The surface that the nanobody covered on its target, the endoribonuclease YbeY from Candidatus Buchananbacteria, spanned several beta strands, neighbouring helices and a long loop. It mixed acidic side chains with hydrophobic patches.

Target sequence: MIDFSVNQLAGKTIESRHWRSWLNQVALAARFSRRAELSIAVVSAAAMQRLNRQYRGKDRPTDVLSFAERDSRDRLPKRLAVEPLGEVIICYPKAVAQARAHGRPLLDEIQRLFVHGVLHLLGYDHQTSGDAARMEGLERKILKQET

Starting nanobody: DVQLVESGGGLVQAGGSLRLSCAASGFTVSNSDMYWGRQAPGKGREWVSGIYGGSGSTAYASSVKGRFTISRDNAKNTLYLQMNNLKPEDTALYYCVKRTPIALAVEYGLPKVYYWGQGTQVTVSS

Predicted structure:
């Protein structure tokens, strides 16, 4: 089971049952059975711009950032019984704009961004065309099982 | 200014117990991921236990599971480590550690994600 904490610093509150459901769907699709924990944040465009500048060198907001614990300089050892995965940070105004641009509900867009971010924490990427196809396949499977 | 002050270390015989305390200031313990780490003589740092801010879920290294208990007292803003059935291999300098989520560190202008105390010495004699 993946435990989580949420820091909603911007936008309307997203109920914990949604985060729980989406994490359960990701864990099932990715066959992730270890006990783990991650942090979730929902932030303003200004906060995301600061994060993106400080950690990615890009002075603009983006829609989602993932900070895997395995990439931290002060990372925790994996020998703890509950594995720290890291953080997923979603830009609320970007999610609103993208939901409108794609003609879908905001909650569905936040789910898409969150699922994408969690898959990165689990070690999936899209740097090659093969990796991108695999990650997209998992994303489609997860998003079709929306609850 | 984040400060972490450990206490409760000392000399104890094998099989004995100690309770470590970490008095925190500059932040709220219940809103932070908190950990105990240790460093034995001539060895690197290792994680001992953690308690997660939102959920309050606890985690333990396999070497201490069933013997050590992490807890917090939110009214006193204090983190604890109850250590039972101590063994000579538990001899180490024990550190209280705070992790701030990166989003909060940036939001509040904090320079570090991880803060370490100065530590309290635990020595277990046979």
């Amino acid at each position: 089971m993946i435990d989580f904490s949420v820091n909603q610093l911007a936008g309307k509150t997203i109920e914990s049952r949604h985060w729980r459901s989406w994490l359960n769907q990701v864990a099932l699709a990715a066959r992730f059975s270890r006990r783990a924990e991650l942090s979730i944040a929902v932030v303003s465009a200004a906060a995301m711009q600061r994060l993106n500048r400080q950690y990615r060198g890009k002075d603009r907001p983006t829609d989602v950032l993932s900070f895997a614990e395995r990439d931290s300089r002060d990372r925790l050892p994996k020998r703890l019984a509950v594995e720290p995965l890291g953080e997923v940070i979603i830009c609320y105004p970007k999610a609103v704009a993208q939901a409108r641009a794609h003609g879908r509900p905001l909650l569905d867009e936040i789910q898409r961004l969150f699922v994408h971010g969690v898959l990165h924490l689990l070690g999936y990427d899209h740097q090659t065309s093969g990796d991108a196809a695999r990650m997209e396949g998992l994303e489609r499977k997860i998003l079709k099982q929306e609850t | 200014d984040v400060q972490l002050v450990e206490s409760g270390g000392g000399l104890v015989q094998a099989g004995g117990s100690l309770r470590l305390s970490c008095a925190a200031s500059g932040f709220t313990v219940s809103n932070s991921d908190m950990y105990w780490g240790r460093q034995a003589p001539g060895k690197g740092r290792e994680w001992v236990s953690g308690i997660y801010g939102g959920s309050g879920s606890t985690a333990y290294a396999s070497s201490v599971k069933g013997r050590f208990t992490i807890s917090r007292d939110n009214a006193k803003n204090t983190l604890y480590l109850q250590m039972n059935n101590l063994k000579p291999e538990d001899t180490a300098l024990y550190y209280c550690v705070k992790r701030t989520p990166i989003a909060l560190a940036v939001e509040y202008g904090l320079p570090k994600v991880y803060y370490w105390g100065q530590g309290t010495q635990v020595t277990v004699s046979s």

Residues are numbered sequentially along each chain, without an antibody numbering scheme. All structures and binding changes here were computed from a model of each variant's interface, and none was measured. Each step mutated the parent sequence, meaning the best design up to that point.

## Step 1: position 99

The nanobody's CDR3 was changed from R to Y at position 99, where arginine had formed a salt bridge with the target's E87. The complex was predicted to form about as readily as before, so the parent sequence stayed. Tyrosine only grazed E87, suggesting that this salt bridge was dispensable.

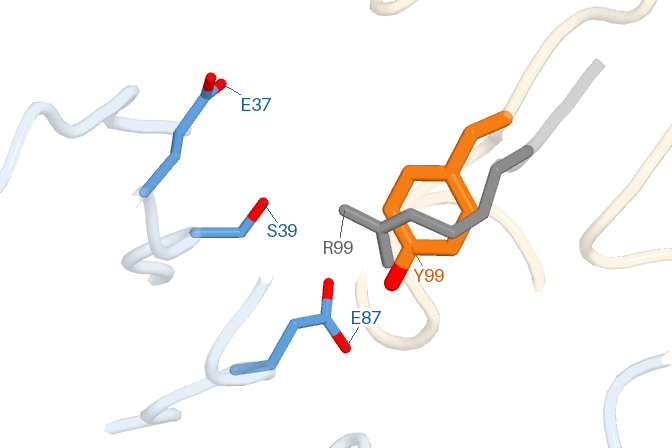
R to Y at position 99 near the target's E37, S39 and E87, with the old side chain gray, the new one orange and target residues blue, as in all close-ups. In every panel, a dashed line is a polar contact in that particular model; a bond that most other predictions lack is treated as absent in the text.

## Step 2: position 113

The mutation V to L at position 113 replaced a CDR3 valine that had only brushed the target's Y55. In the model, this variant performed better and became the parent sequence. Leucine made no lasting target contact. An unfavorable approach between the binder's D33 and the target's E37 disappeared, but so did the hydrogen bond from binder Y114 to target E69, leaving the gain without a clear explanation.

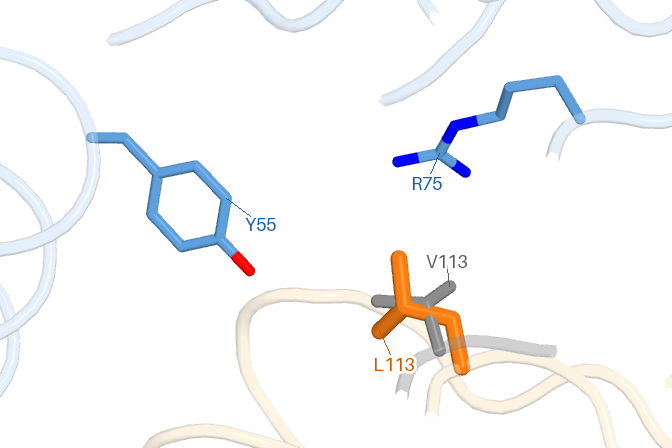
V to L at position 113, with the target's Y55 and R75.

## Step 3: positions 35 and 52

This step combined Y to E at position 35 in CDR1 with Y to T at position 52 in CDR2. The first tyrosine had packed against the target's L76 and L80, the second against its E37 and V82. The predicted affinity trailed that of the parent sequence, and the pair was dropped. Glutamate barely reached the target's K78, while threonine kept only E37. Lost hydrophobic packing at either position could have been responsible.

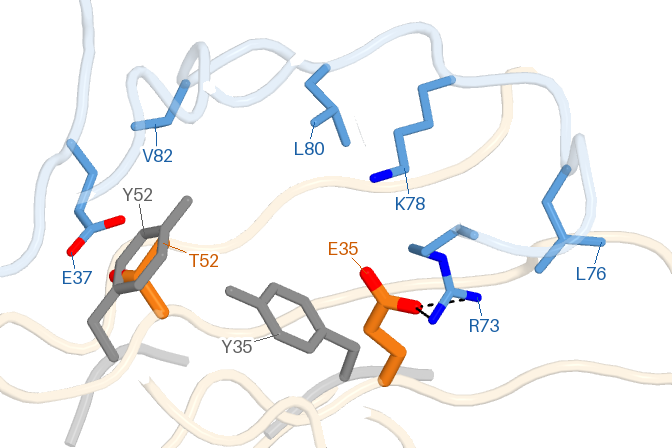
Y to E at position 35 and Y to T at position 52, with target residues including E37, L76, K78, L80 and V82.

## Step 4: position 101

In CDR3, P to N at position 101 replaced a proline in light contact with the target's N7, S39 and E87. Set against the parent sequence, the variant was expected to bind more weakly and was discarded. Asparagine hydrogen-bonded to S39, but E87 lost its salt bridge with binder R99 and its packing with binder I102. The rigid proline may have helped shape the loop.

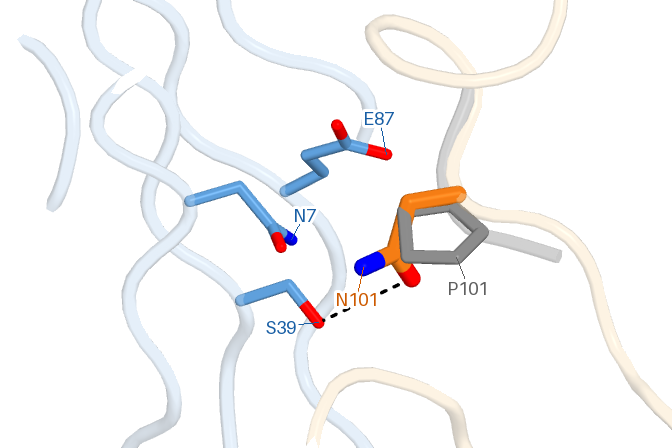
P to N at position 101, with the target's N7, S39 and E87.

## Step 5: position 52

The mutation Y to G at position 52 removed the binder ring that lay against the target's E37 and V82. The complex was predicted to form less readily, so the tyrosine stayed. Glycine scarcely touched E37 and lost V82. Made alone, this change suggested that the ring's packing mattered.

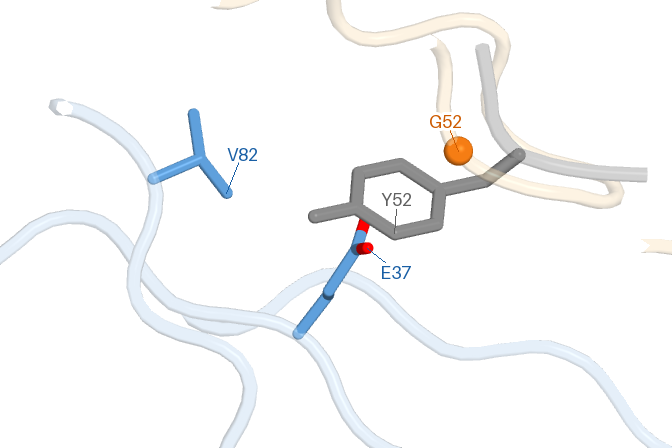
Y to G at position 52, with the target's E37 and V82.

## Step 6: positions 57 and 108

Here S to T at position 57 in CDR2 accompanied Y to L at position 108 in CDR3. Serine had hydrogen-bonded to the target's D3, while tyrosine had no stable target contact. The variant outperformed the parent sequence in the prediction, and both mutations were carried forward.

Threonine kept the hydrogen bond and added packing against the target's D3 and V82, plausibly through its extra methyl group. Leucine made no stable contact. Elsewhere, binder A103 gained a backbone hydrogen bond to target E87, while binder R99 lost its salt bridge there. Neither mutation was tested alone, so the credit could not be divided.

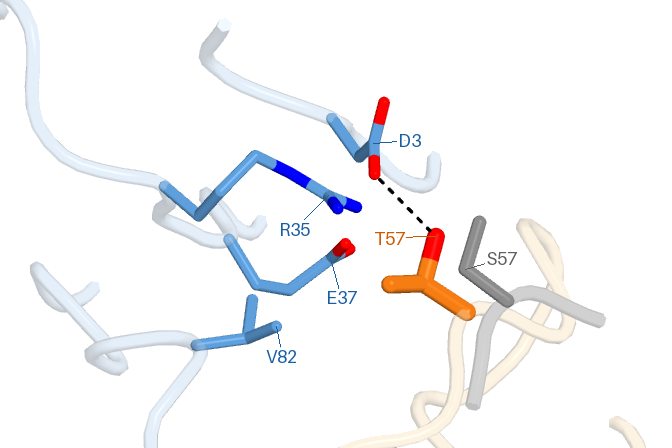
S to T at position 57, with the target's D3, R35, E37 and V82.

## Step 7: positions 53 and 110

The binder received G to S at position 53 in CDR2 and L to F at position 110 in CDR3. Neither old residue had touched the target consistently. The computed affinity fell short of the parent sequence's, and neither change was kept. Serine grazed the target's S5, and phenylalanine found no partner. A backbone hydrogen bond between binder Y60 and target A81 vanished, hinting at an indirect shift.

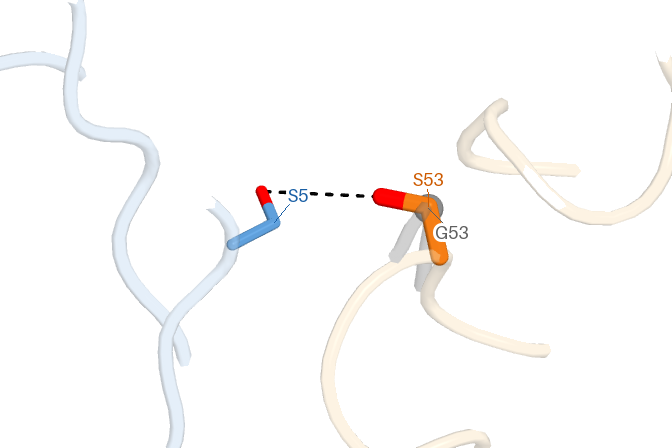
G to S at position 53, with the target's S5.

## Step 8: positions 52 and 114

This step paired Y to W at position 52 with Y to F at position 114 in CDR3. The binder's Y52 had packed on the target's E37 and V82 and hydrogen-bonded to the V82 backbone. Its Y114 had hydrogen-bonded to target E69 and packed on D74. Variant and parent sequence were predicted to bind about equally, so nothing changed.

Tryptophan preserved the packing and hydrogen-bonded to E37 instead. Phenylalanine, lacking a hydroxyl, lost the E69 bond but packed on the target's D74 and L76. Keeping aromatic rings probably preserved what mattered most.

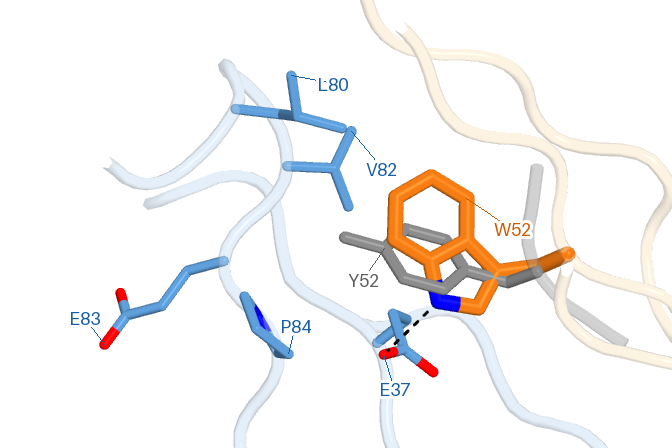
Y to W at position 52, with target residues including E37, L80 and V82.

## Step 9: position 105

The mutation A to L at position 105 enlarged a CDR3 residue with no steady target contact. The complex was predicted to form far less readily, and alanine was retained. Leucine barely met the target's Y55, and binder A103 lost its backbone hydrogen bond to target E87. The added bulk may have displaced the loop.

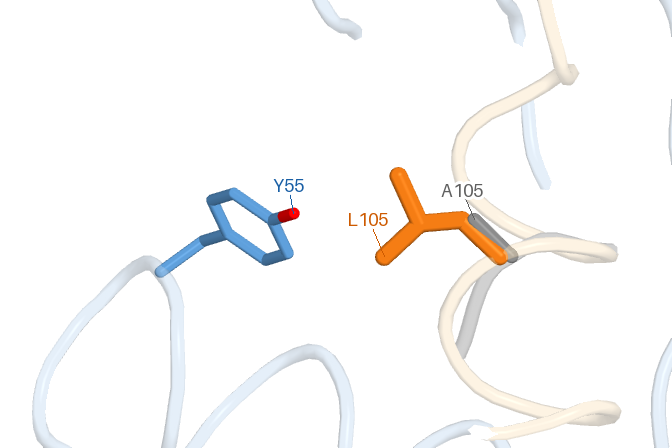
A to L at position 105, with the target's Y55.

## Step 10: position 55

In CDR2, S to R at position 55 replaced a serine hydrogen-bonded to the target's E37. The modelled variant performed worse than the parent sequence and was set aside. Arginine formed a salt bridge with the target's D3 but gave up the E37 bond and approached the target's R20. That loss and the repulsion between positive charges may have outweighed the new pairing.

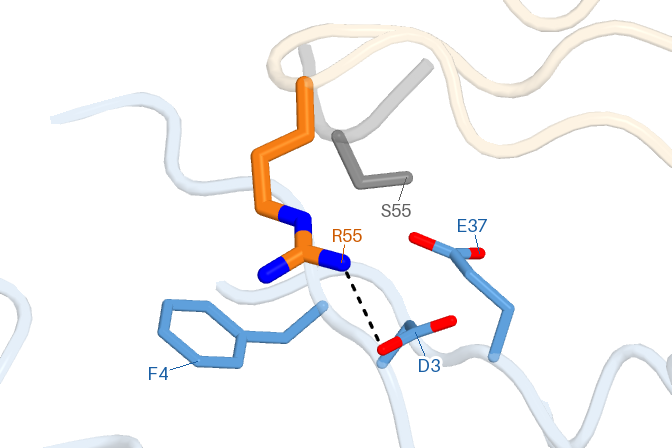
S to R at position 55, with the target's D3, F4 and E37.

## Step 11: positions 57 and 102

The reversal T to S at position 57 came with I to P at position 102 in CDR3. Threonine had engaged the target's D3 and V82. Isoleucine had packed on the target's Y55 and F67, with a backbone hydrogen bond to E87. Predicted affinity lagged far behind that of the parent sequence, which was kept.

Serine retained only the D3 hydrogen bond. Proline packed on F67 and E87 but lost Y55 and the backbone bond, as expected for a residue without an amide hydrogen. Both mutations may have contributed.

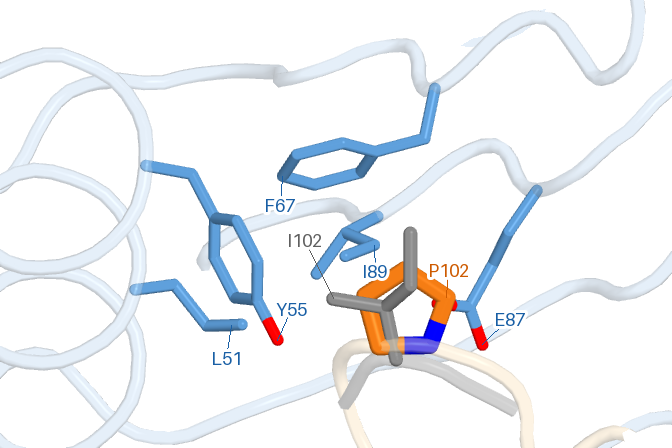
I to P at position 102, with target residues including Y55, F67 and E87.

## Step 12: positions 50 and 52

CDR2 received G to N at position 50 and Y to E at position 52. Glycine had lightly touched the target's L80, and tyrosine had engaged its E37 and V82. Compared with the parent sequence, this variant was expected to bind far more weakly and was abandoned. Asparagine found no steady partner. Glutamate lost V82 and sat near the target's acidic D3 and E37, so repulsion was a likely contributor.

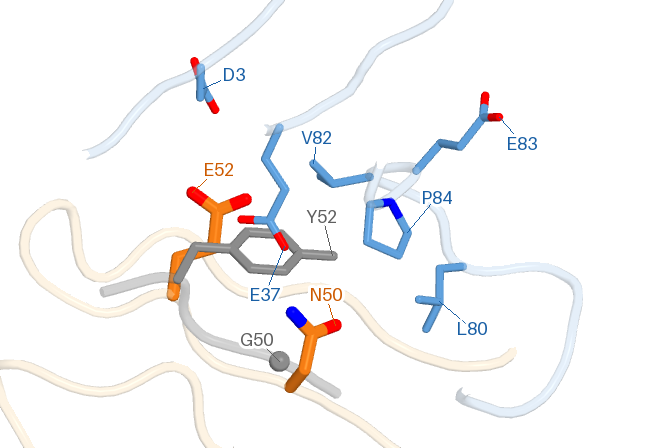
G to N at position 50 and Y to E at position 52, with target residues including D3, E37, L80 and V82.

## Step 13: position 102

The mutation I to R at position 102 replaced the binder residue packed against the target's Y55 and F67 and backbone-bonded to E87. The complex was predicted to form about as readily, and isoleucine stayed. Arginine kept these contacts, presumably packing through its long aliphatic stem. It added a salt bridge with E87, but binder A103 lost its backbone bond there, perhaps cancelling any benefit.

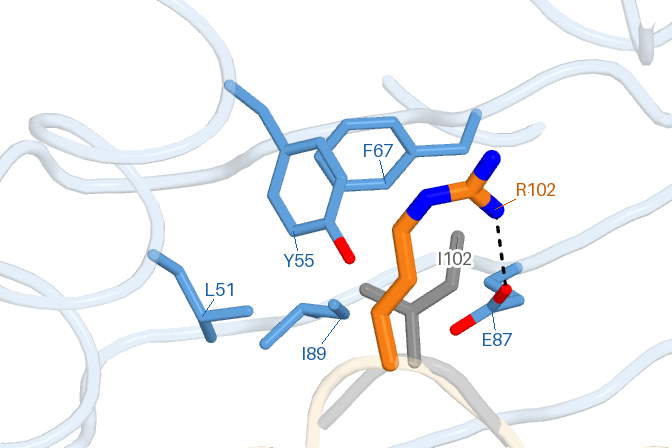
I to R at position 102, with target residues including Y55, F67 and E87.

## Step 14: positions 54 and 57

In CDR2, G to R at position 54 accompanied T to S at position 57. Glycine had skimmed the target's S5, while threonine had engaged its D3 and V82. In the model, the variant performed far worse than the parent sequence and was dropped.

Arginine made no stable contact, and serine lost threonine's packing. Hydrogen bonds from binder Y52 to target V82 and from binder S55 to target E37 also disappeared. The pair may have unsettled CDR2 as a whole.

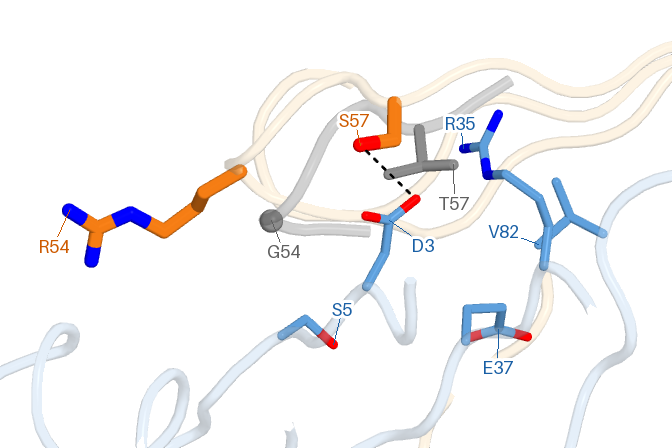
G to R at position 54 and T to S at position 57, with target residues including D3, S5, E37 and V82.

## Step 15: positions 35 and 114

This step joined Y to K at position 35 with Y to L at position 114. The first binder tyrosine had packed on the target's L80, and the second had engaged its E69 and D74. The predicted affinity was below that of the parent sequence, so both tyrosines remained. Lysine only brushed E69, and leucine only brushed D74. Neither seemed to replace the broad contact of a ring.

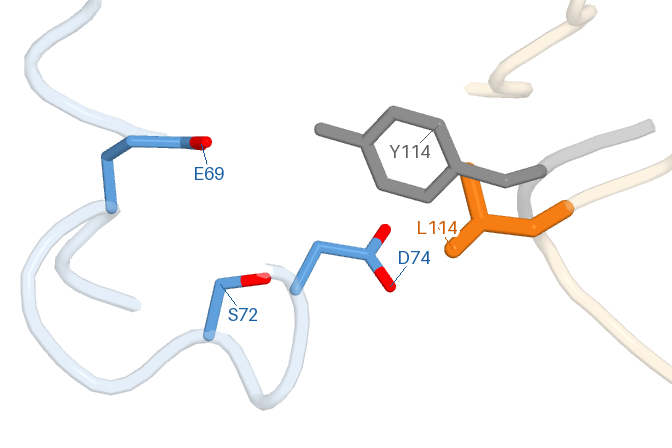
Y to L at position 114, with the target's E69, S72 and D74.

## Step 16: position 54

The mutation G to N at position 54 replaced the CDR2 glycine that skimmed the target's S5. Variant and parent sequence were expected to bind about the same, and glycine was kept. Asparagine packed on S5 and hydrogen-bonded to it and to the target's V6 backbone. Such bonds may merely have replaced bonds to water.

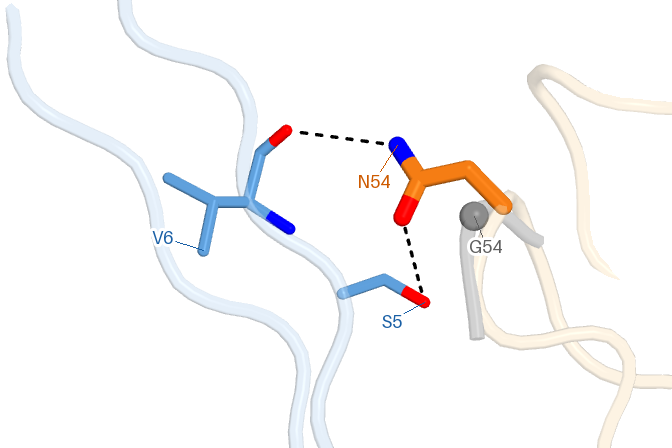
G to N at position 54, with the target's S5 and V6.

## The resulting design

The best design carried S to T at position 57, Y to L at position 108 and V to L at position 113. It was predicted to bind far better than the starting nanobody, although its modelled interface was only moderately confident.

Final sequence: DVQLVESGGGLVQAGGSLRLSCAASGFTVSNSDMYWGRQAPGKGREWVSGIYGGSGTTAYASSVKGRFTISRDNAKNTLYLQMNNLKPEDTALYYCVKRTPIALAVELGLPKLYYWGQGTQVTVSS

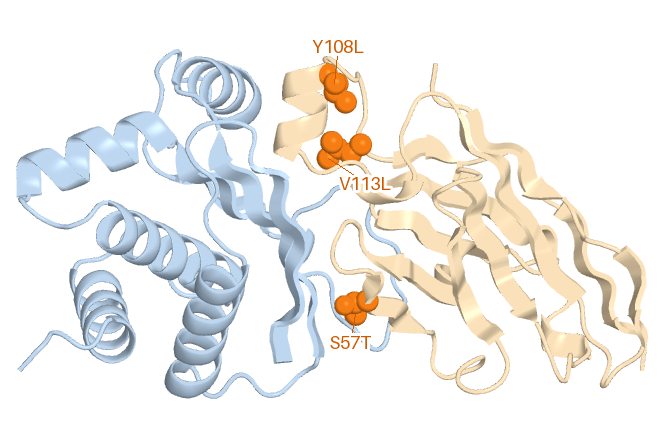
The whole final complex, with the target pale blue, the binder pale orange and the side chains that differ from the start as orange spheres.

The predictions favored a binder that covered the target's hydrophobic L76, L80 and V82, using Y35, W47, Y52 and A59. Position 52 suited a large aromatic residue, and variants that kept rings at 35 and 114 fared better than those that lost them. Beside the target's acidic D3 and E37, the favored binder residues were small hydrogen-bonding ones, threonine at 57 and serine at 55.

In CDR3, the predictions favored proline at 101, alanine at 105, and a residue at 102 able to pack on the target's Y55 and F67 while bonding to E87 through its backbone. Binder A103 and V106 added packing on target I89 and L51, respectively, and binder E107 paired with target R50, though these positions were never varied.

The changes to avoid, by these predictions, were removing the ring at 52, leucine at 105, asparagine at 101 and arginine at 55. Glutamate at 52, proline at 102, arginine at 54 and charges at 35 were also suspect, but appeared only in paired mutations. A new salt bridge or hydrogen bond did not in itself raise predicted affinity.